# Designing a small binder for a Citrus phosphotransfer protein

A histidine that relays phosphate between signalling proteins gives our target its name: the histidine-containing phosphotransfer protein from Citrus. All structures and binding effects described here are predicted by computer, not measured at the bench.

Target sequence: MVGTSLQQELNNFVRSLREQGILDHNFDTLSRIQNDQSPLFVTEVINLFTRDAENAITQARDSLQEPSVDYDKLIAAVHQLRGASSSIGGCRVALACRELRSAIDDKDKERCNEILQRIVEEYQTLHVNLAHILNLGRQILALQRGQHQA

Starting binder, 94 residues: MRENEERRSRKREKKFHDFLEILRIYYETLRFIRRRRNNDKDIKELVKAFIKILEDAISIVKKDDDDDDDDDDDDDDDDIVSFLAFFSRVIRRV

Predicted structure:
């Protein structure tokens, strides 16, 4: 059993993110699935989310900067970002992706740019908090490995 | 109306939970195999087989919903496909 203090700190931090609406129940489900035989599962999911989200944001930004907006490329980026965000429980980012899809359907370039800026901001908030979750997880795992080696 | 939303929410949560359980088991299996065999070709074939199993399972779930053809929850189907697309990349990185 890893030290109760660190595990309780992680639990409290996640609960706070749930109460703020930064994470939804999908993150809780993801965390519950992880067990002793897959101790890096959540870490790997979060790391992939970060890569997928940043790639999608870059693609969306590039699509909107073309002289004639490439809406097909933008739709693909928004779909990827929404899926990755929903999968990790990043509900604010996922909601903003739905709003961006609506602006894409209207072909409202100015609104697309405004919503994409909001997506970037919500992603940065999510990213910072996920980084803290990963940091606590590393400390917990290090204690587990130290206890087993002793 | 609220009762229907709660039923749909529980159904989505159960589908997501069941999907993640299968994904975790497969992830553990691939890591076990990779430790014993350092053969990327075998791992890639297992990843392809797992992705096809998930795609077939999702297709079956969508066929069960076709009889109702009441799509006031289009987001549910998009969520499942999006979960598949995202988590298949988790598997490919093992």
């Amino acid at each position: 059993m890893v030290g109760t203090s660190l595990q309780q700190e992680l639990n409290n931090f996640v609960r706070s993110l749930r109460e703020q609406g930064i994470l939804d129940h999908n993150f809780d489900t993801l965390s519950r699935i992880q067990n002793d035989q897959s101790p890096l599962f959540v870490t790997e999911v979060i790391n992939l989310f970060t890569r997928d989200a940043e790639n999608a944001i870059t693609q969306a930004r590039d699509s909107l900067q073309e002289p004639s907006v490439d809406y097909d490329k933008l739709i693909a980026a928004v779909h990827q970002l929404r899926g990755a965000s929903s999968s990790i429980g990043g509900c604010r980012v996922a909601l903003a992706c739905r709003e961006l899809r609506s602006a894409i359907d209207d072909k409202d370039k100015e609104r697309c740019n405004e919503i994409l800026q909001r997506i970037v901001e919500e992603y940065q908030t999510l990213h910072v908090n996920l980084a803290h979750i990963l940091n606590l997880g590393r400390q917990i795992l290090a204690l587990q490995r130290g206890q087993h080696q002793a | 109306m609220r009762e229907n939303e709660e039923r749909r929410s529980r159904k989505r949560e159960k589908k997501f939970h069941d999907f993640l359980e299968i994904l975790r088991i497969y992830y553990e299996t691939l890591r076990f195999i990779r430790r014993r065999r350092n053969n990327d070709k075998d791992i890639k074939e297992l990843v392809k087989a797992f992705i096809k199993i998930l795609e077939d399972a999702i297709s079956i779930v969508k066929k069960d919903d076709d009889d109702d053809d009441d799509d006031d929850d289009d987001d549910d189907d998009d969520d499942i496909v999006s979960f598949l697309a995202f988590f298949s990349r988790v598997i490919r990185r093992v």

Every change is in the binder, and the contact partners named belong to the target. Each mutant is made from, and compared with, the best design so far, called the reference.

## The contact faces of binder helices 1 and 3

Q: Binder Tyr27 lies against target Ser38, Phe41 and Glu44, hydrogen-bonding to the last, while binder Ser82 touches Gly83. What follows from changing tyrosine 27 to tryptophan and serine 82 to leucine?

A: The mutant is a better predicted binder and becomes the reference. Trp27 keeps the packing without the hydrogen bond, and Leu82 also reaches target Arg82. Either larger side chain may help by burying more surface.

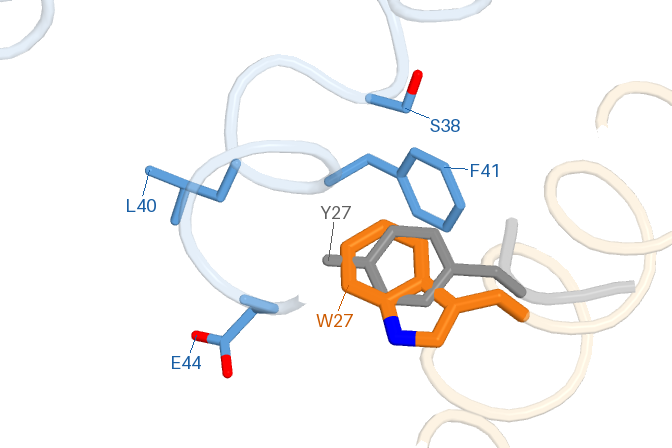
Tyrosine 27 to tryptophan near Phe41 and Glu44, with the old side chain gray, the new one orange and target residues blue. Throughout, dashed lines are the polar contacts of just the one model drawn; the text counts only contacts that most of the models share.

Q: Binder Arg24 touches Ile33 and Ser38 and hydrogen-bonds to the Ile33 backbone; Leu82 rests on target Arg82 and Gly83. What about arginine 24 to proline with leucine 82 to asparagine?

A: Computed binding goes far down, with no reliable pose, and the reference stays. Proline probably disrupts helix 1, though asparagine may contribute.

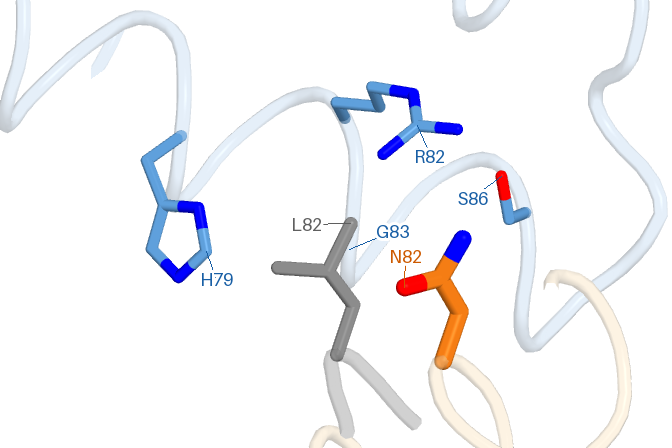
Leucine 82 to asparagine beside target Arg82 and Gly83.

Q: Binder Glu13 touches His25, and Phe86 sits among Val45, Leu48, Phe49, Ala84 and Ser87. How does glutamate 13 to lysine with phenylalanine 86 to tryptophan fare?

A: The modelled interface deteriorates sharply, and the binder cannot be placed confidently. Tryptophan may overfill this largely nonpolar pocket, but the charge reversal could also matter.

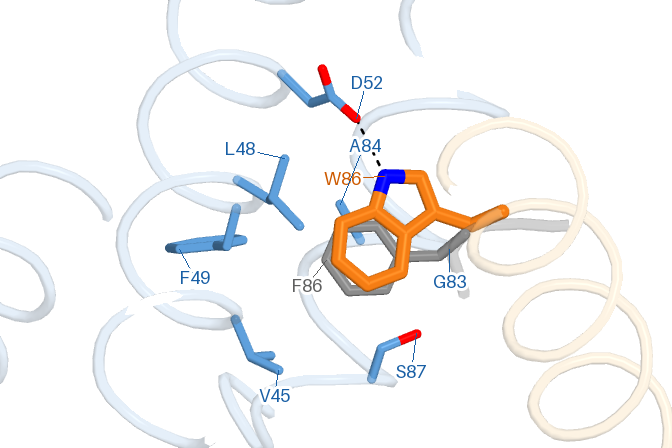
Phenylalanine 86 to tryptophan among target Val45, Leu48 and Phe49.

Q: Binder Glu28 hydrogen-bonds to Ser38, Leu82 touches Arg82 and Gly83, and Arg89 forms a salt bridge with Asp52. What do glutamate 28 to tyrosine, leucine 82 to isoleucine and arginine 89 to proline do?

A: Predicted binding is greatly reduced, and the pose is uncertain. Proline, lacking the backbone hydrogen a helix needs, is a likely suspect.

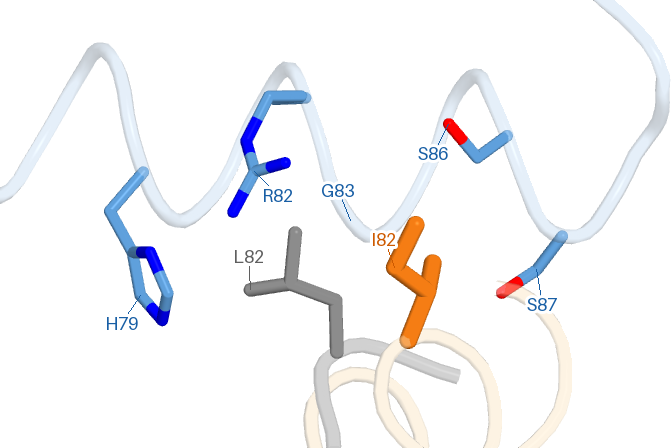
Leucine 82 to isoleucine near target Arg82 and Gly83.

## Along binder helix 1

Q: Binder Glu21 contacts Ile33, Leu23 contacts Phe41, and Asp78 grazes Arg82. What happens with glutamate 21 to tyrosine, leucine 23 to aspartate and aspartate 78 to serine?

A: This is a much poorer predicted binder, with no dependable placement. Putting a charge against the Phe41 ring is plausibly costly, although no change is tested alone.

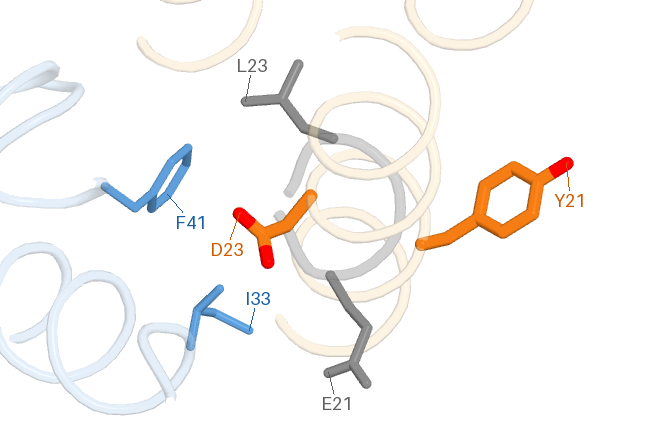
Leucine 23 to aspartate and glutamate 21 to tyrosine, overlaid on the reference pose near target Phe41 and Ile33.

Q: Binder Phe16 covers Asn26 and Thr29, and Arg24 bonds to the Ile33 backbone. What of phenylalanine 16 to isoleucine with arginine 24 to methionine?

A: Computed binding goes down, and no convincing pose emerges. Losing either the flat ring or the hydrogen-bonding side chain could be responsible.

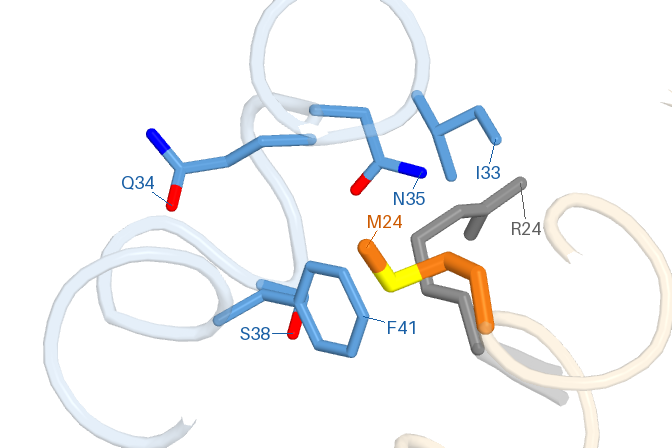
Arginine 24 to methionine near target Ile33 and Ser38.

Q: Binder Leu20 nestles against Thr29, Leu30 and Ile33. How does leucine 20 to histidine compare?

A: Predicted binding is reduced, leaving the placement in doubt. A rigid, polar ring probably fits this mostly greasy patch poorly.

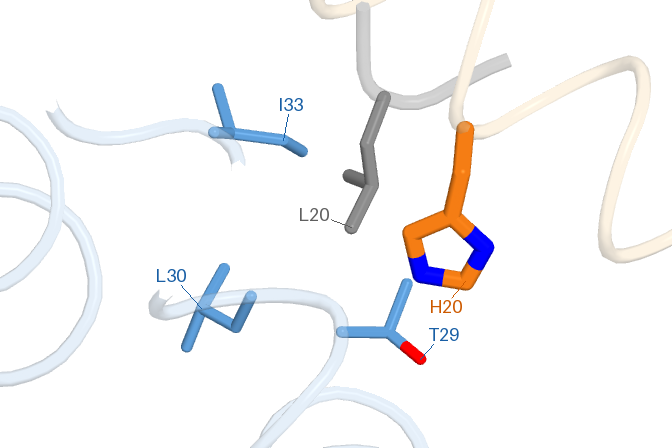
Leucine 20 to histidine beside target Thr29, Leu30 and Ile33.

Q: Binder Arg8 has no lasting contact with the target. What does arginine 8 to glutamate do?

A: Predicted binding is essentially unchanged, and the reference stays. Glu8 also finds no steady partner, which likely explains why its charge matters little.

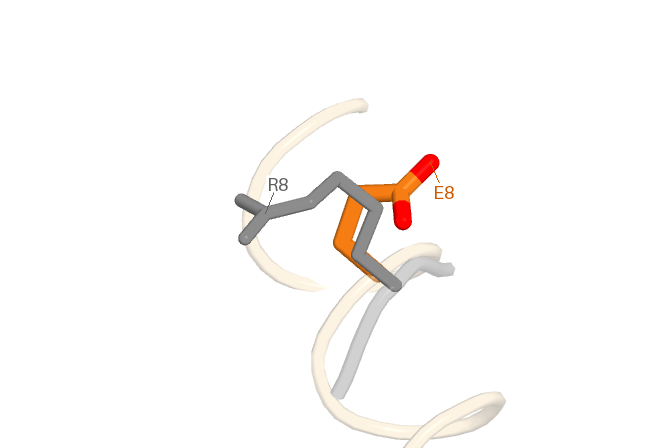
Arginine 8 to glutamate, with no target residue near enough to draw.

## Around target Ser38, Asp52 and Ser87

Q: Binder Trp27 lies on Ser38, Phe41 and Glu44, and Phe86 occupies the pocket by Phe49. What comes of tryptophan 27 to phenylalanine with phenylalanine 86 to methionine?

A: The modelled interface deteriorates greatly, yielding no trustworthy pose. A smaller ring at 27 or a flexible chain at 86 may weaken the packing.

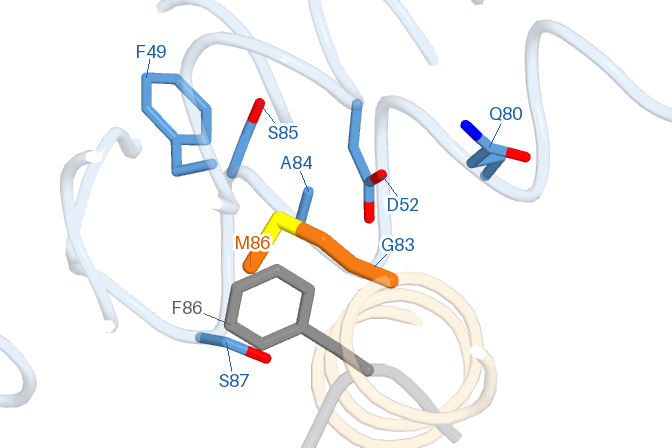
Phenylalanine 86 to methionine, overlaid on the reference pose near target Phe49, Ala84 and Ser87.

Q: Binder Arg89 pairs with Asp52. What does arginine 89 to proline do alone?

A: Computed binding goes steeply down, without a secure pose. Proline cannot form the salt bridge and probably distorts helix 3. It could by itself account for the earlier triple mutant's result.

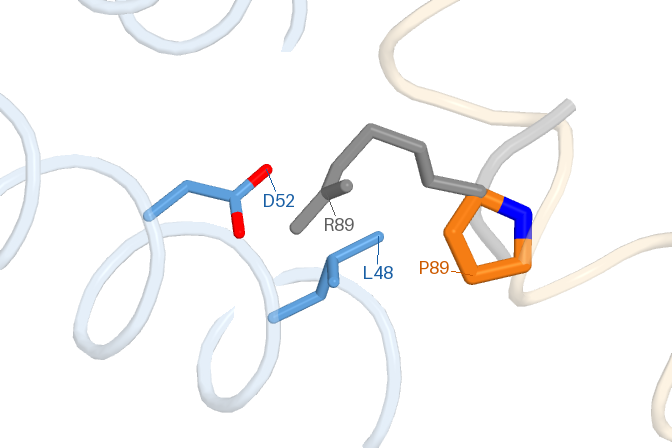
Arginine 89 to proline near target Leu48 and Asp52.

Q: Binder Glu28 touches and hydrogen-bonds to Ser38. What about glutamate 28 to arginine?

A: The mutant is a poorer predicted binder whose position is unresolved. The target loop here may suit an acid better than a long, positive side chain.

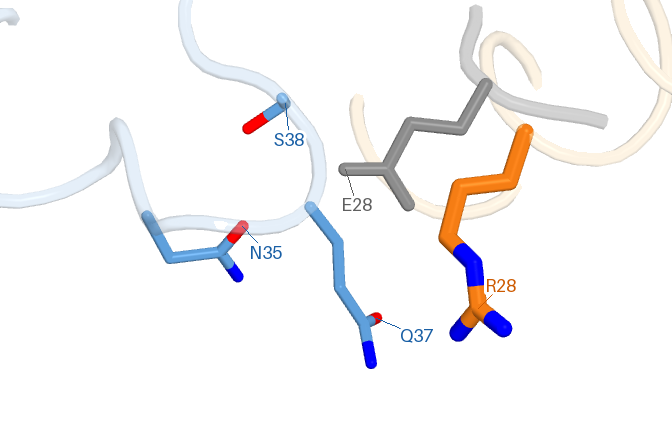
Glutamate 28 to arginine, overlaid on the reference pose near target Asn35, Gln37 and Ser38.

Q: Binder Arg24 contacts Ile33 and Ser38, Ser59 in helix 2 has no steady partner, and Phe83 touches Ser87. What follows from arginine 24 to histidine, serine 59 to glutamine and phenylalanine 83 to glutamate?

A: Predicted binding is greatly improved, making this the reference. His24 keeps the bond to the Ile33 backbone and trades Ser38 for Phe41. Glu83 touches Ser86 and Ser87, hydrogen-bonding to Ser86, while Gln59 stays off the interface. Ring packing at 24 and a polar partner for the serines may both help.

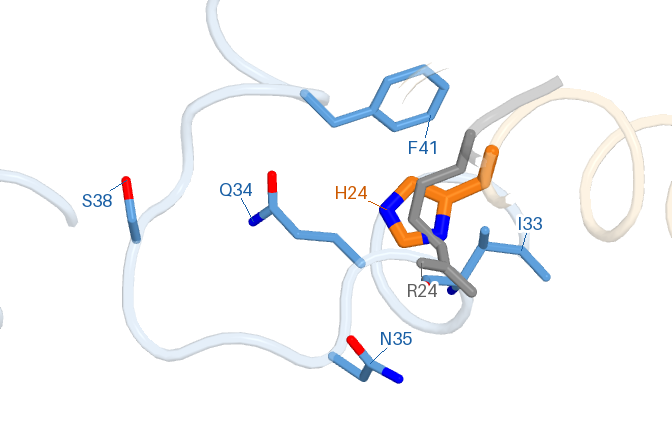
Arginine 24 to histidine near target Ile33, Ser38 and Phe41.

## The acidic stretch facing target Arg82

Q: Binder Asp78 only brushes Arg82, whereas Asp79 forms salt bridges with Arg82 and Arg98. What do aspartate 78 to glutamate and aspartate 79 to asparagine do?

A: Predicted binding is about unchanged, so neither is kept. Glu78 gains a salt bridge to Arg82, but neutral Asn79 offers only a hydrogen bond to it. Gain and loss may cancel.

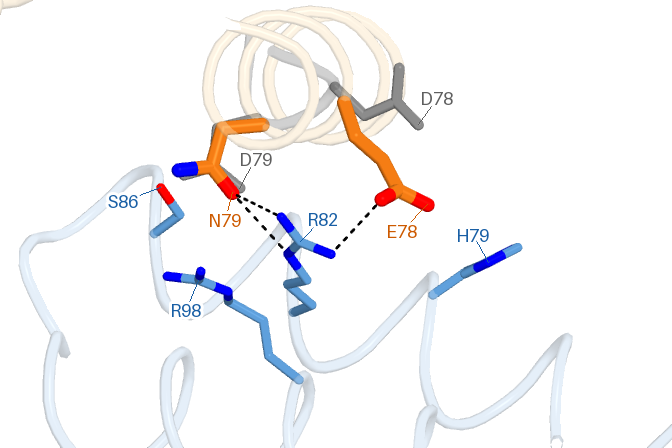
Aspartate 78 to glutamate and aspartate 79 to asparagine near target Arg82 and Arg98.

Q: Binder Glu13 rests on His25, and Asp78 hardly reaches Arg82. How does glutamate 13 to valine with aspartate 78 to tyrosine fare?

A: Computed binding goes down. Val13 still touches His25, and Tyr78 lies on His79 and Arg82, hydrogen-bonding to His79. However, binder Asp75 loses its backbone bond to Arg82, and binder Arg93 its salt bridge to Glu44. These losses, or the removed negative charges, may outweigh the new contacts.

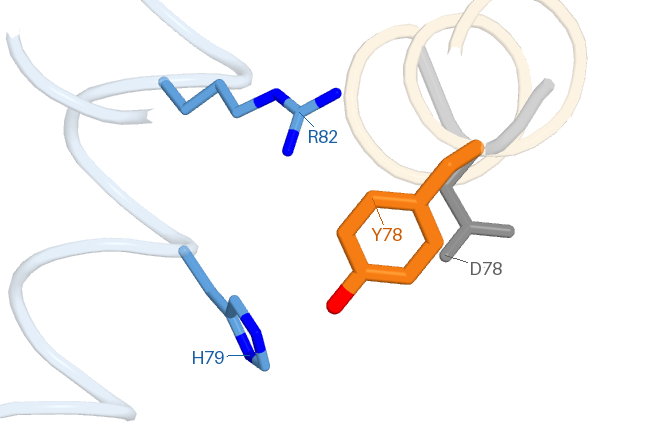
Aspartate 78 to tyrosine beside target His79 and Arg82.

## Across the site, from target Asn26 to Arg98

Q: Binder Phe16 touches Asn26, Thr29 and Ser87, Leu20 touches Thr29 and Leu30, and the binder's own Ile33 has no steady partner. What about phenylalanine 16 to histidine, leucine 20 to alanine and isoleucine 33 to alanine?

A: The modelled interface improves, and all three changes enter the reference. His16 keeps the packing and adds hydrogen bonds to Asn26 and the Ser87 backbone. Ala20 makes only glancing contact and Ala33 nothing steady, while binder His24 moves its hydrogen bond to Ser38. The polar ring at 16 is a plausible but unproven cause.

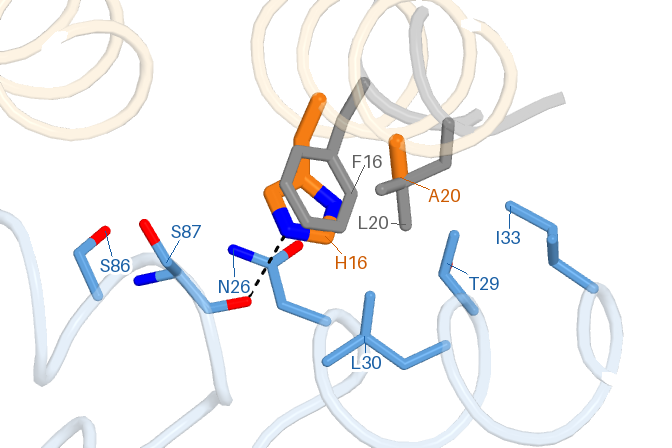
Phenylalanine 16 to histidine and leucine 20 to alanine near target Asn26, Thr29, Leu30 and Ser87.

Q: Binder Asp78 still just skims Arg82. What does aspartate 78 to glutamate do alone?

A: Computed binding goes up, giving a new reference. The extra carbon apparently provides the reach for a salt bridge to Arg82 and a hydrogen bond to His79. Binder Asp75 takes over the Arg98 salt bridge from Asp79. Asn79 may have masked this benefit earlier, though the reference differed then.

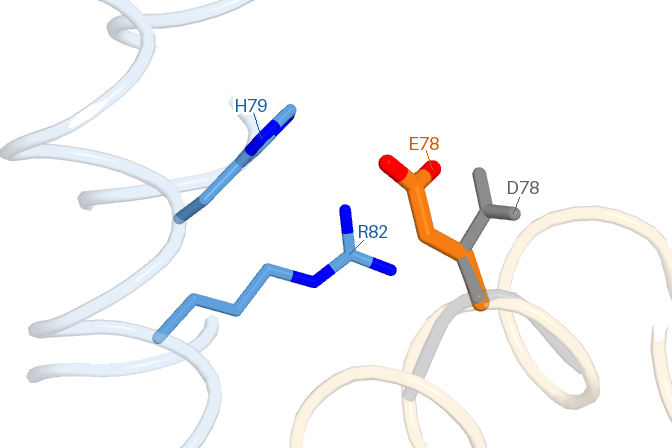
Aspartate 78 to glutamate beside target His79 and Arg82.

Q: Binder Glu28 touches Ser38, while Lys62 and Asp77 lack steady partners. What follows from glutamate 28 to glutamine, lysine 62 to leucine and aspartate 77 to methionine?

A: Predicted binding is strongly reduced. Gln28 still touches Ser38, and the other two remain off the interface. Binder Trp27 loses a hydrogen bond it had formed to Glu44, and Phe86 its contact with Asp52, but this hardly explains so large a drop.

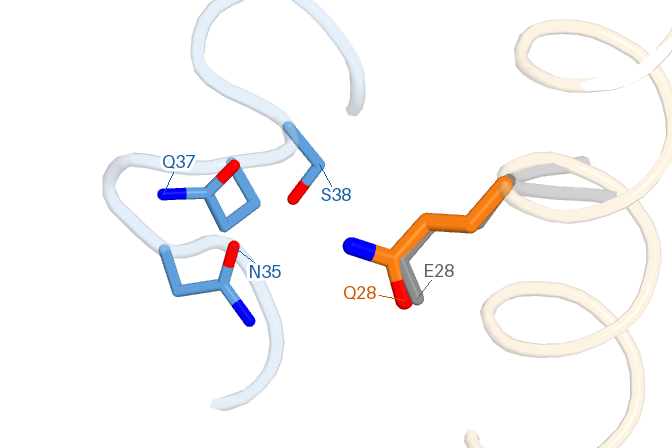
Glutamate 28 to glutamine near target Asn35, Gln37 and Ser38.

## What this target wants

The best design combines Trp27 and Leu82; His24, Gln59 and Glu83; His16, Ala20 and Ala33; and Glu78. It is a far better predicted binder than the start, with a confidently modelled interface.

Final sequence: MRENEERRSRKREKKHHDFAEILHIYWETLRFARRRRNNDKDIKELVKAFIKILEDAIQIVKKDDDDDDDDDDDDDDEDIVLELAFFSRVIRRV

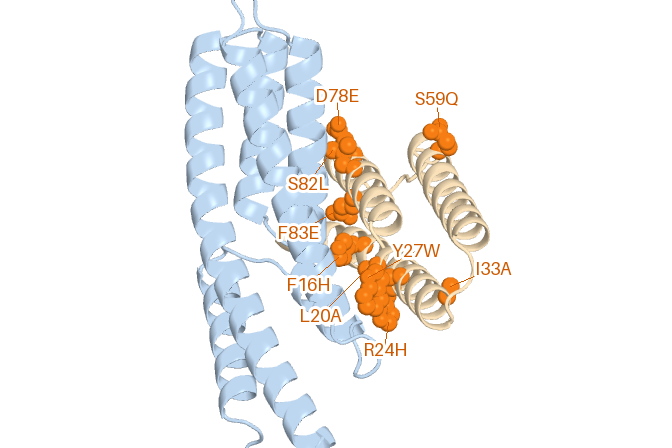
The final complex, with the target pale blue, the binder pale orange and changed side chains as orange spheres.

The predictions favor nonpolar packing edged by polar contacts. Binder Phe86 fills the pocket at target Val45, Leu48 and Phe49, while Leu23, His24 and Trp27 gather on Phe41. Hydrogen-bonding side chains appear to suit position 16 by Asn26, 24 by Ser38 and 83 by Ser86, though each arrived alongside other changes.

They also favor complementary charges: acids at binder 75, 78 and 79 facing target Arg82 and Arg98, and arginine at 89 facing Asp52. Glutamate at 78 is the only gain shown by a single change.

Avoid proline in the contact helices, histidine at 20 and arginine at 28. Evidence from combined changes also cautions against replacing Phe86, putting a charge at 23 or removing the acid at 28.